# Binding the Obg domain of Helicobacter pylori GTPase Obg

An arginine on a target loop stands out at this site, ringed by acidic and hydrophobic side chains from the binder. The target is the Obg domain of the GTPase Obg from Helicobacter pylori, and the binder is a 63-residue minibinder with three helices.

Target sequence: MFVDSVEIIIASGKGGPGMVSFRREKFVIKGGPDGGDGGDGGDVYFEVDNNTDTLASFRGTKHHKAKNGAPGGTRNCAGKKGEDKIIVVPPGTQVFVDDALWLDLVEPKERVLALKGGKGGLGNAHFKSATKQQPTYAQKGLEGVEKCVRLELKLI

Starting binder: SEYEEMMQKYLKHEKANVAEFDEDNLEWYREYLMENKAKGDPELFDEVEEKVLEYVEELLAER

Co-folded model of the target and the binder:
């Protein structure tokens, strides 16, 4: 029995930053906050596909990263969520982290969530209060997660 | 004037937002600003956003 093996780096996306902005109207000097939230970073999934029978493609491409979330816009516009990364593997692929079995991808099924994307940051519109009518602060997005994993496939 | 001072404050904050953007976020925001400019509504795009658009284009040109 032969085992094919490859190491890859997988990473979810970072959340986009929240926006600091203010409404502006003619003859209105102090508009309220209207910065939108950043979008969440994209997630990383594994998906089993019967039409894939080797790990060879992973030797050419070592990095698999979901997209970051977009920043919040002005005028309460939320940032777009980052595009997910779908990693397609043969049936029977096992995924290891530090030599410990992490995922066992035996049969075709719905996508398996591996890494969750970072949360988007809140825009300044969320921080308005009775004592802070023009907040100049927004949250940055949260980092995604990165892992080095080893894929194994038994060849018989 | 008070109006001019507030507009400079708004510009400062909006420039600070984009100064930390990576290239993908700068490109997205450039398109966002251009879409708002095309709508012709000064509540969506005014002199502050015009200067921010110029700044975003400067940042993109440096990369």
């Amino acid at each position: 029995m032969f085992v094919d093996s490859v190491e890859i780096i997988i990473a979810s996306g970072k959340g986009g930053p929240g926006m600091v902005s203010f409404r502006r109207e003619k003859f209105v000097i102090k508009g309220g906050p209207d910065g939108g939230d950043g979008g969440d970073g994209g997630d990383v999934y594994f998906e089993v596909d019967n039409n894939t029978d080797t790990l060879a493609s992973f030797r050419g491409t070592k990095h698999h990263k979901a997209k970051n979330g977009a920043p919040g816009g002005t005028r309460n516009c939320a940032g777009k969520k980052g595009e997910d990364k779908i990693i397609v593997v043969p049936p029977g692929t096992q995924v290891f982290v530090d030599d410990a079995l992490w995922l066992d991808l035996v049969e075709p099924k719905e996508r398996v969530l591996a890494l969750k994307g970072g949360k988007g940051g809140l825009g300044n519109a969320h921080f308005k209060s009775a004592t802070k009518q023009q907040p100049t602060y927004a949250q940055k997005g949260l980092e995604g997660v990165e892992k080095c994993v080893r894929l194994e496939l038994k060849l018989i | 004037s008070e109006y001019e001072e507030m507009m400079q404050k708004y510009l400062k904050h909006e420039k600070a937002n984009v100064a930390e953007f990576d290239e993908d976020n700068l490109e997205w925001y450039r398109e966002y600003l251009m879409e708002n400019k095309a709508k012709g509504d000064p509540e969506l795009f005014d002199e502050v956003e015009e200067k921010v658009l110029e700044y975003v284009e400067e940042l993109l040109a440096e990369r």

That arginine is the target's R24. Each mutant below makes one replacement in the running best, which is initially the starting binder. All structures and outcomes are predictions from a model, and none has been checked by experiment.

## Helix 1 and the target's R24–K30 stretch

The first mutant, M6→I, replaces a helix 1 methionine that rests against the target's I29 and K30. Swapped into the running best, the change is predicted to boost binding greatly. Isoleucine keeps both partners, while the binder's Y3 now touches target I29 and its E43 touches target E25. Binder Y10 loses a hydrogen bond to the backbone of target G31. A branched, less flexible hydrophobic side chain may settle onto this patch at a lower entropic cost. This mutant becomes the running best.

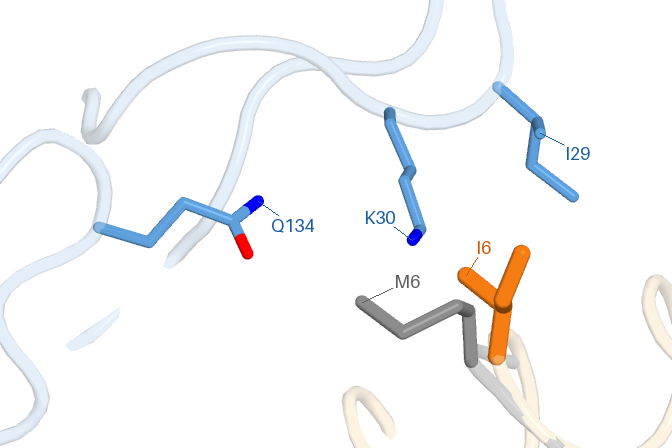
M6→I near target I29, K30 and Q134, with the old side chain in gray, the new one in orange and target residues in blue. These views use one predicted model apiece and draw its polar contacts as dashes; the description keeps to bonds found in a majority of the models.

Next door, M7→I replaces a methionine lying against the target's R24. Relative to the running best, this mutant is expected to bind about the same. Isoleucine still touches R24, and small gains and losses occur elsewhere. Either side chain seems able to cover the nonpolar part of the arginine, and M7 stays.

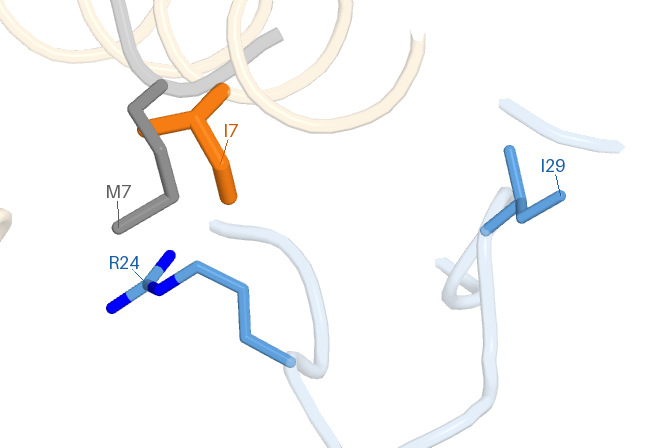
M7→I with target R24 and I29.

I6→E puts an acid in place of the isoleucine that contacts target I29 and K30. Following this replacement, the modelled complex is far less stable. No reliable pose emerges, so the new contacts are unknown. Although glutamate could in principle pair with the lysine, the patch probably favors nonpolar contact with I29 and the carbon chain of K30.

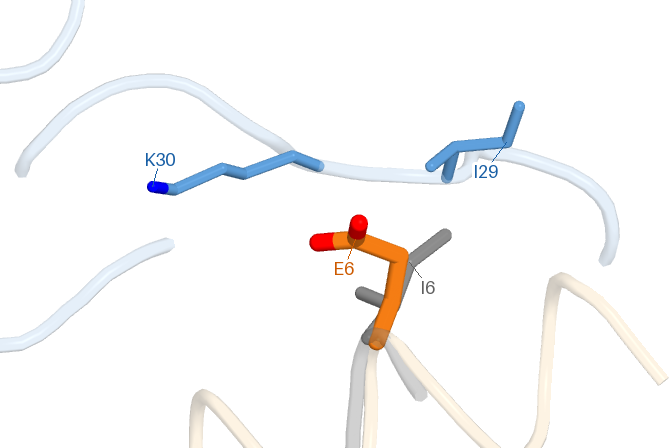
I6→E beside target I29 and K30.

## Around the target's T74 and R24

Y32→G removes a helix 2 tyrosine that lies against target G73 and C77 and hydrogen-bonds to both the backbone and side chain of target T74. Once it is made, the binder is predicted to grip far more loosely than the running best does. The model cannot place this mutant with confidence. Glycine offers neither ring nor hydroxyl, and its flexibility may also weaken the helix.

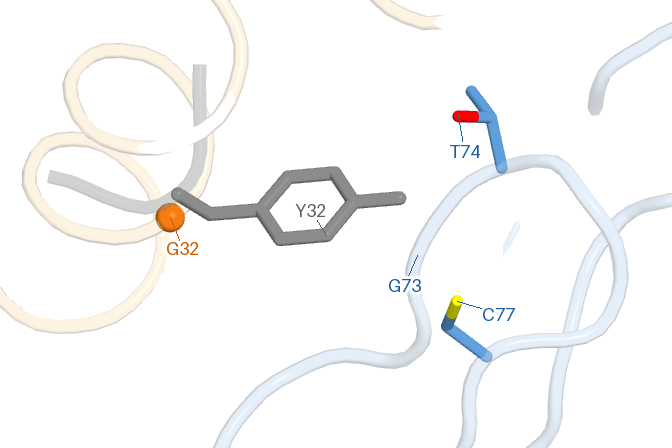
Y32→G with target G73, T74 and C77.

In helix 1, E14→P replaces a glutamate that forms a salt bridge with the target's R24. If we introduce it, the prediction is much looser binding. There is no dependable pose to inspect. Proline cannot pair with arginine and lacks the backbone amide hydrogen that a helix uses, so both lost charge and distorted geometry could contribute.

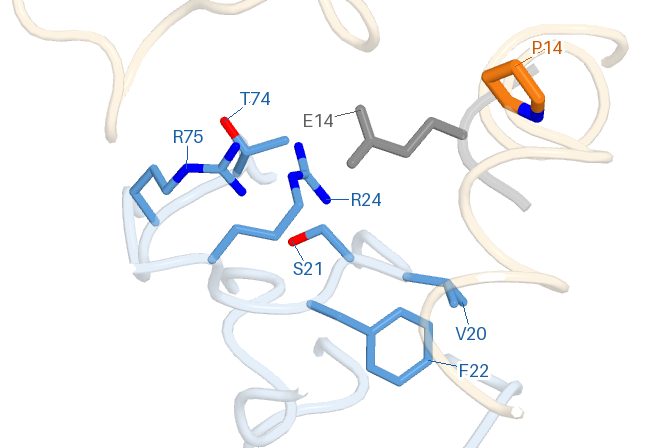
E14→P laid onto the earlier design's pose, with target V20, S21, F22, R24, T74 and R75.

Y32→K puts a long, positively charged side chain where the tyrosine meets target G73, T74 and C77. In the running best, this change severely impairs computed binding. Lysine finds no lasting partner on the target. Helix 1 contacts also shift: binder Y3 leaves target I29, and binder H13 leaves target V20. A flexible amine apparently cannot stand in for a flat ring with a well-placed hydroxyl.

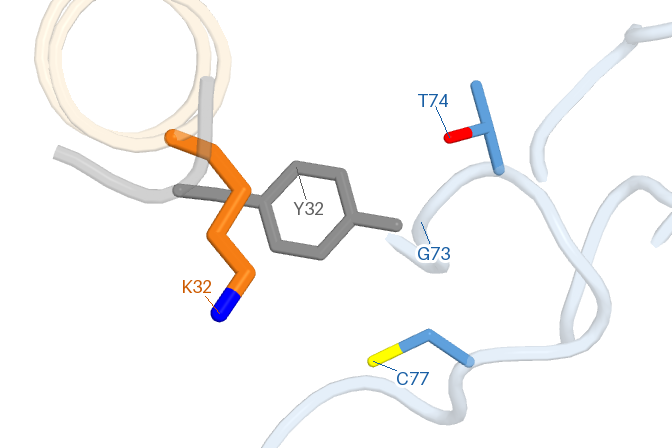
Y32→K beside target G73, T74 and C77.

Y32→I exchanges the same tyrosine, with its hydrogen bonds to target T74, for a branched hydrocarbon. Relative to the running best, the mutant is predicted to bind far worse. Its position on the target is uncertain. Together with glycine and lysine, it suggests that this loop needs tyrosine's shape, its hydrogen bonding or both, beyond simple hydrophobicity. Y32 is retained.

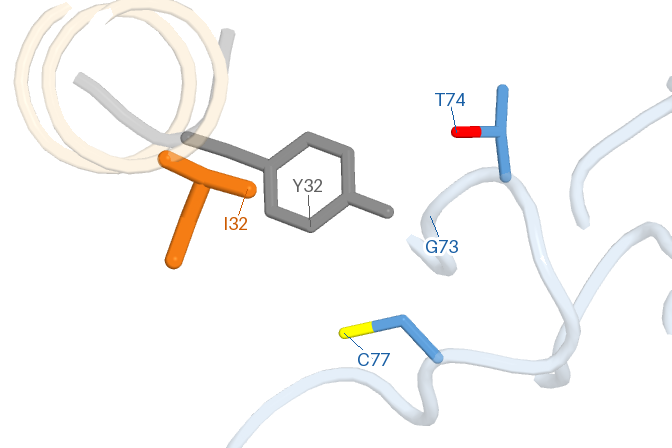
Y32→I with target G73, T74 and C77.

## Helix 1 and the binder's loops

I6→H places an imidazole ring where isoleucine touches the target's I29 and K30. Following the replacement, the complex is computed to be much less stable. No trustworthy arrangement of the two chains results. Histidine is flatter and more polar than isoleucine, so this result, like the one for glutamate, points to a preference for an aliphatic side chain. I6 stays.

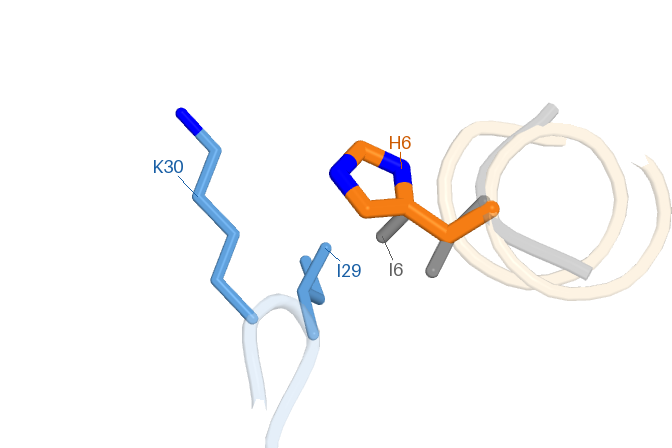
I6→H next to target I29 and K30.

D22→N neutralizes a binder loop aspartate that only grazes the target's N68. Once this is done, the binder is expected to hold the target far more loosely than the running best does. The model gives no convincing pose, and so slight a contact does not explain the loss. The aspartate might help organize the turn into helix 2, but that is conjecture.

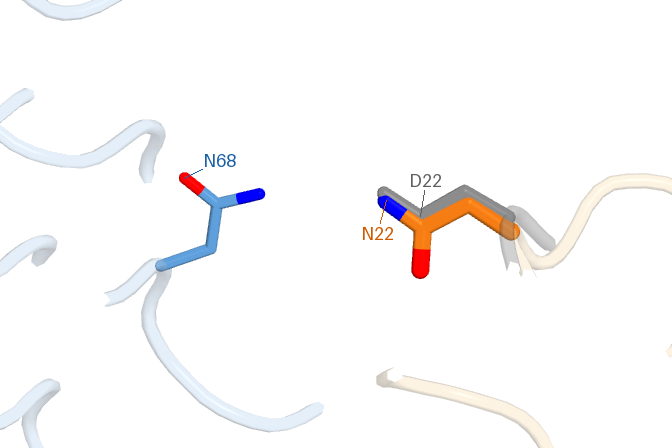
D22→N near target N68.

In the loop before helix 3, L44→E replaces a leucine that leans on the target's R75. If we introduce it, we see looser binding in the model. Glutamate makes a backbone hydrogen bond to R75 but no salt bridge. Binder E43 loses contact with target E25, while binder E2 reaches target I29 and binder Y10 regains its bond to target G31. The added charge seems to bring little to an already acidic binder loop.

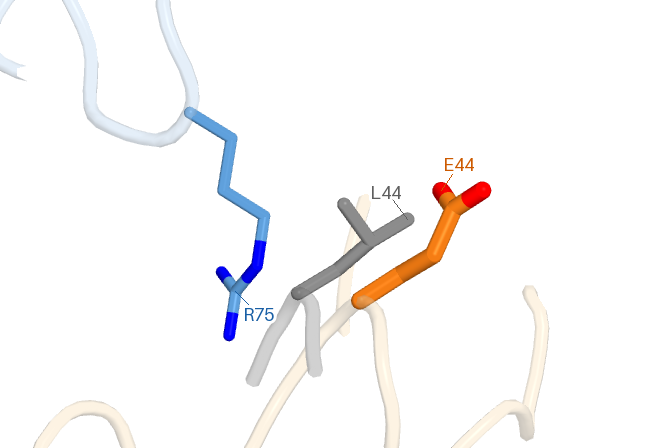
L44→E beside target R75.

E14→L trades the glutamate paired with target R24 for a hydrophobic residue that suits helices. Swapped into the running best, it is predicted to impair binding sharply. The mutant cannot be reliably positioned. Since leucine should preserve the helix, the missing carboxylate is the likelier cause.

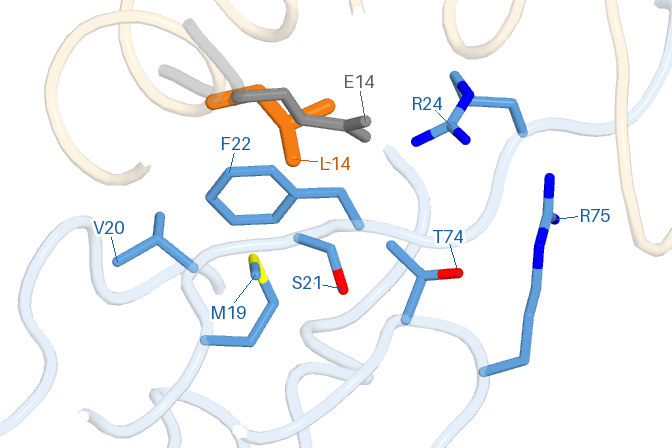
E14→L among target residues including S21, F22 and R24.

E14→M puts an unbranched, flexible side chain in place of the same salt bridge to target R24. Relative to the running best, it is expected to bind much worse. Again the pose is unresolved. Methionine has roughly glutamate's reach without its charge, so the proline, leucine and methionine mutants all fit a need for an acid here. E14 is kept.

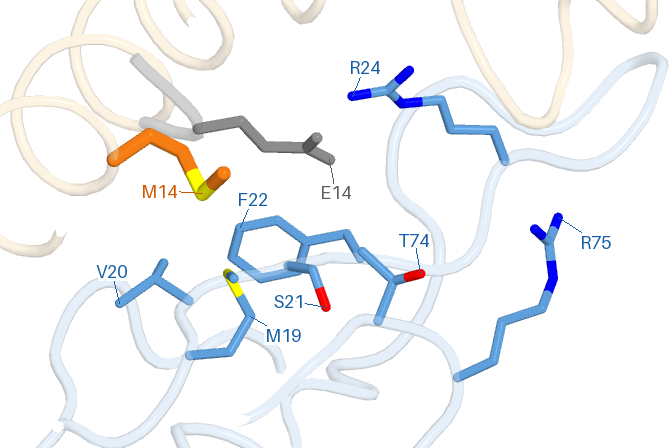
E14→M with target M19, V20, S21, F22, R24, T74 and R75.

H13→R replaces a helix 1 histidine nestled against target V20, F22 and T136. Following this replacement, the predicted complex is far less stable. The model settles on no credible binding mode. Arginine may be too long for this largely nonpolar spot, and its charge may be unwelcome on a target surface rich in basic residues.

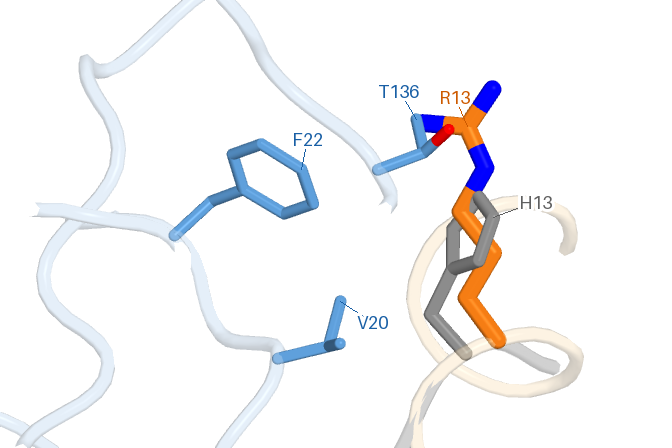
H13→R with target V20, F22 and T136.

L44→D puts a short acid in place of the leucine resting on target R75. Once it is made, the modelled binder grips about as tightly as the running best does. Aspartate, like glutamate, exchanges the packing for a backbone hydrogen bond to R75, and several contacts shift elsewhere. Leucine's packing therefore appears dispensable, though the contacts do not clearly explain why the two acids differ. L44 remains.

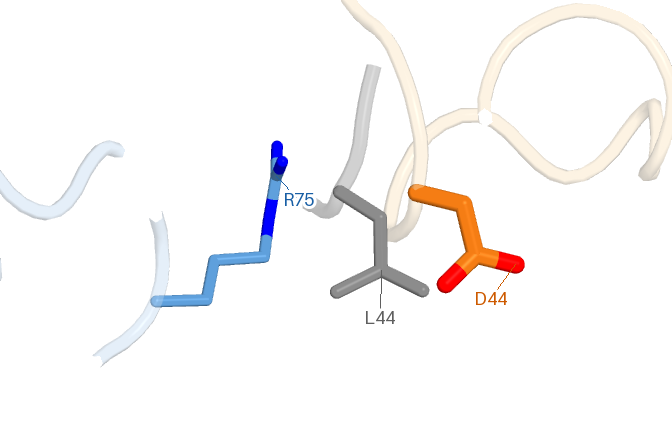
L44→D beside target R75.

## Helix 2 and the target's P71 and M19

N25→A shortens an asparagine that touches the target's P71 from early in helix 2. If we introduce it, the prediction is tighter binding. Alanine contacts target P17 as well as P71. Binder E14 gains a hydrogen bond to the backbone of target F22, and binder F21 and E20 settle against target M19 and K140, respectively, while binder H13 and N17 lose some packing. A small, helix-favoring side chain probably suits the nonpolar proline rings better than an amide does. This mutant becomes the running best.

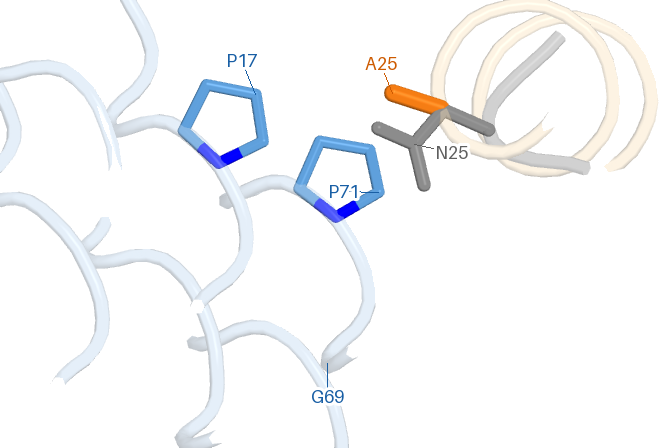
N25→A with target P17, G69 and P71.

One turn along, Y29→L replaces a tyrosine lying against the target's M19. Swapped into the running best, the change leaves predicted binding essentially unaltered. Leucine still touches M19, now joined by binder V18. Binder L44 and D46 gain polar contacts with target R75, while binder E20 loses its packing against target K140 and binder D24 its hydrogen bond to target N68. These shifts may cancel, and the replacement is not carried forward.

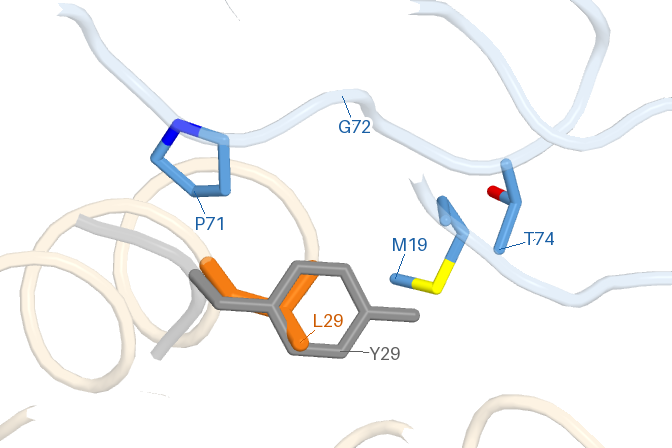
Y29→L near target M19, P71, G72 and T74.

Y29→H substitutes a smaller ring for the same tyrosine on target M19. Relative to the running best, this mutant is predicted to bind better. Histidine keeps the M19 contact, and the only other change is that binder E20 no longer lies against target K140, so the contacts do not explain the gain. A compact, polar ring may fit this spot better than either tyrosine or leucine. The replacement is kept.

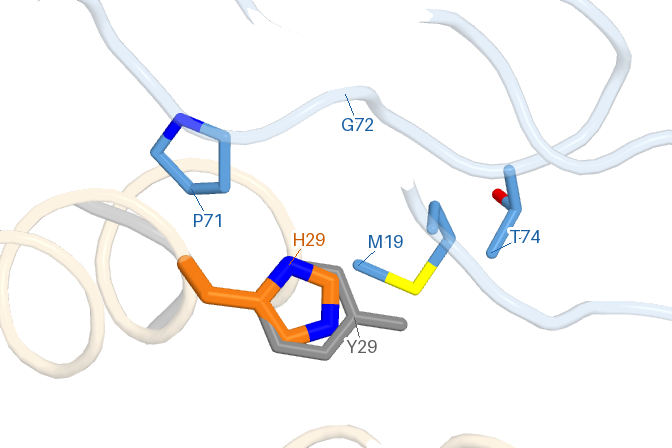
Y29→H near target M19, P71, G72 and T74.

## The whole complex

The best design overall combines M6→I, N25→A and Y29→H, and is predicted to bind far better than the starting binder.

Final binder: SEYEEIMQKYLKHEKANVAEFDEDALEWHREYLMENKAKGDPELFDEVEEKVLEYVEELLAER

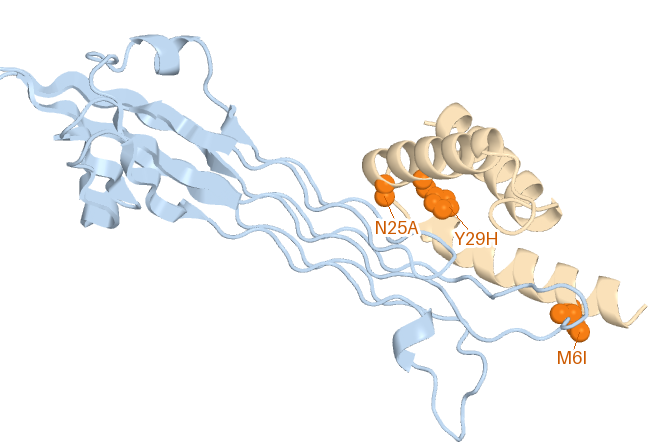
The final complex, with the target in pale blue, the binder in pale orange and side chains that differ from the start as orange spheres.

## What this target wants from a binder

The predictions favor acids around the target's R24. Binder E14, D46 and E49 all form salt bridges with it, although only E14 is varied here. They also favor tyrosine at binder position 32, against the target's T74 loop. Binder Y10, N17, F21 and W28 supply further packing or hydrogen bonds, but no mutant probes their importance.

On the nonpolar patches, the preferred side chains are compact: isoleucine at binder position 6 for target I29 and K30, alanine at 25 for target P17 and P71, and histidine at 29 for target M19. There is some latitude, since isoleucine at 7 and aspartate at 44 leave computed binding about the same.

The predictions argue against polar or charged residues at binder position 6, arginine in place of H13, loss of the acid at 14, loss of the tyrosine at 32 and glutamate at 44. They also favor keeping the binder's D22, even though it makes little contact with the target.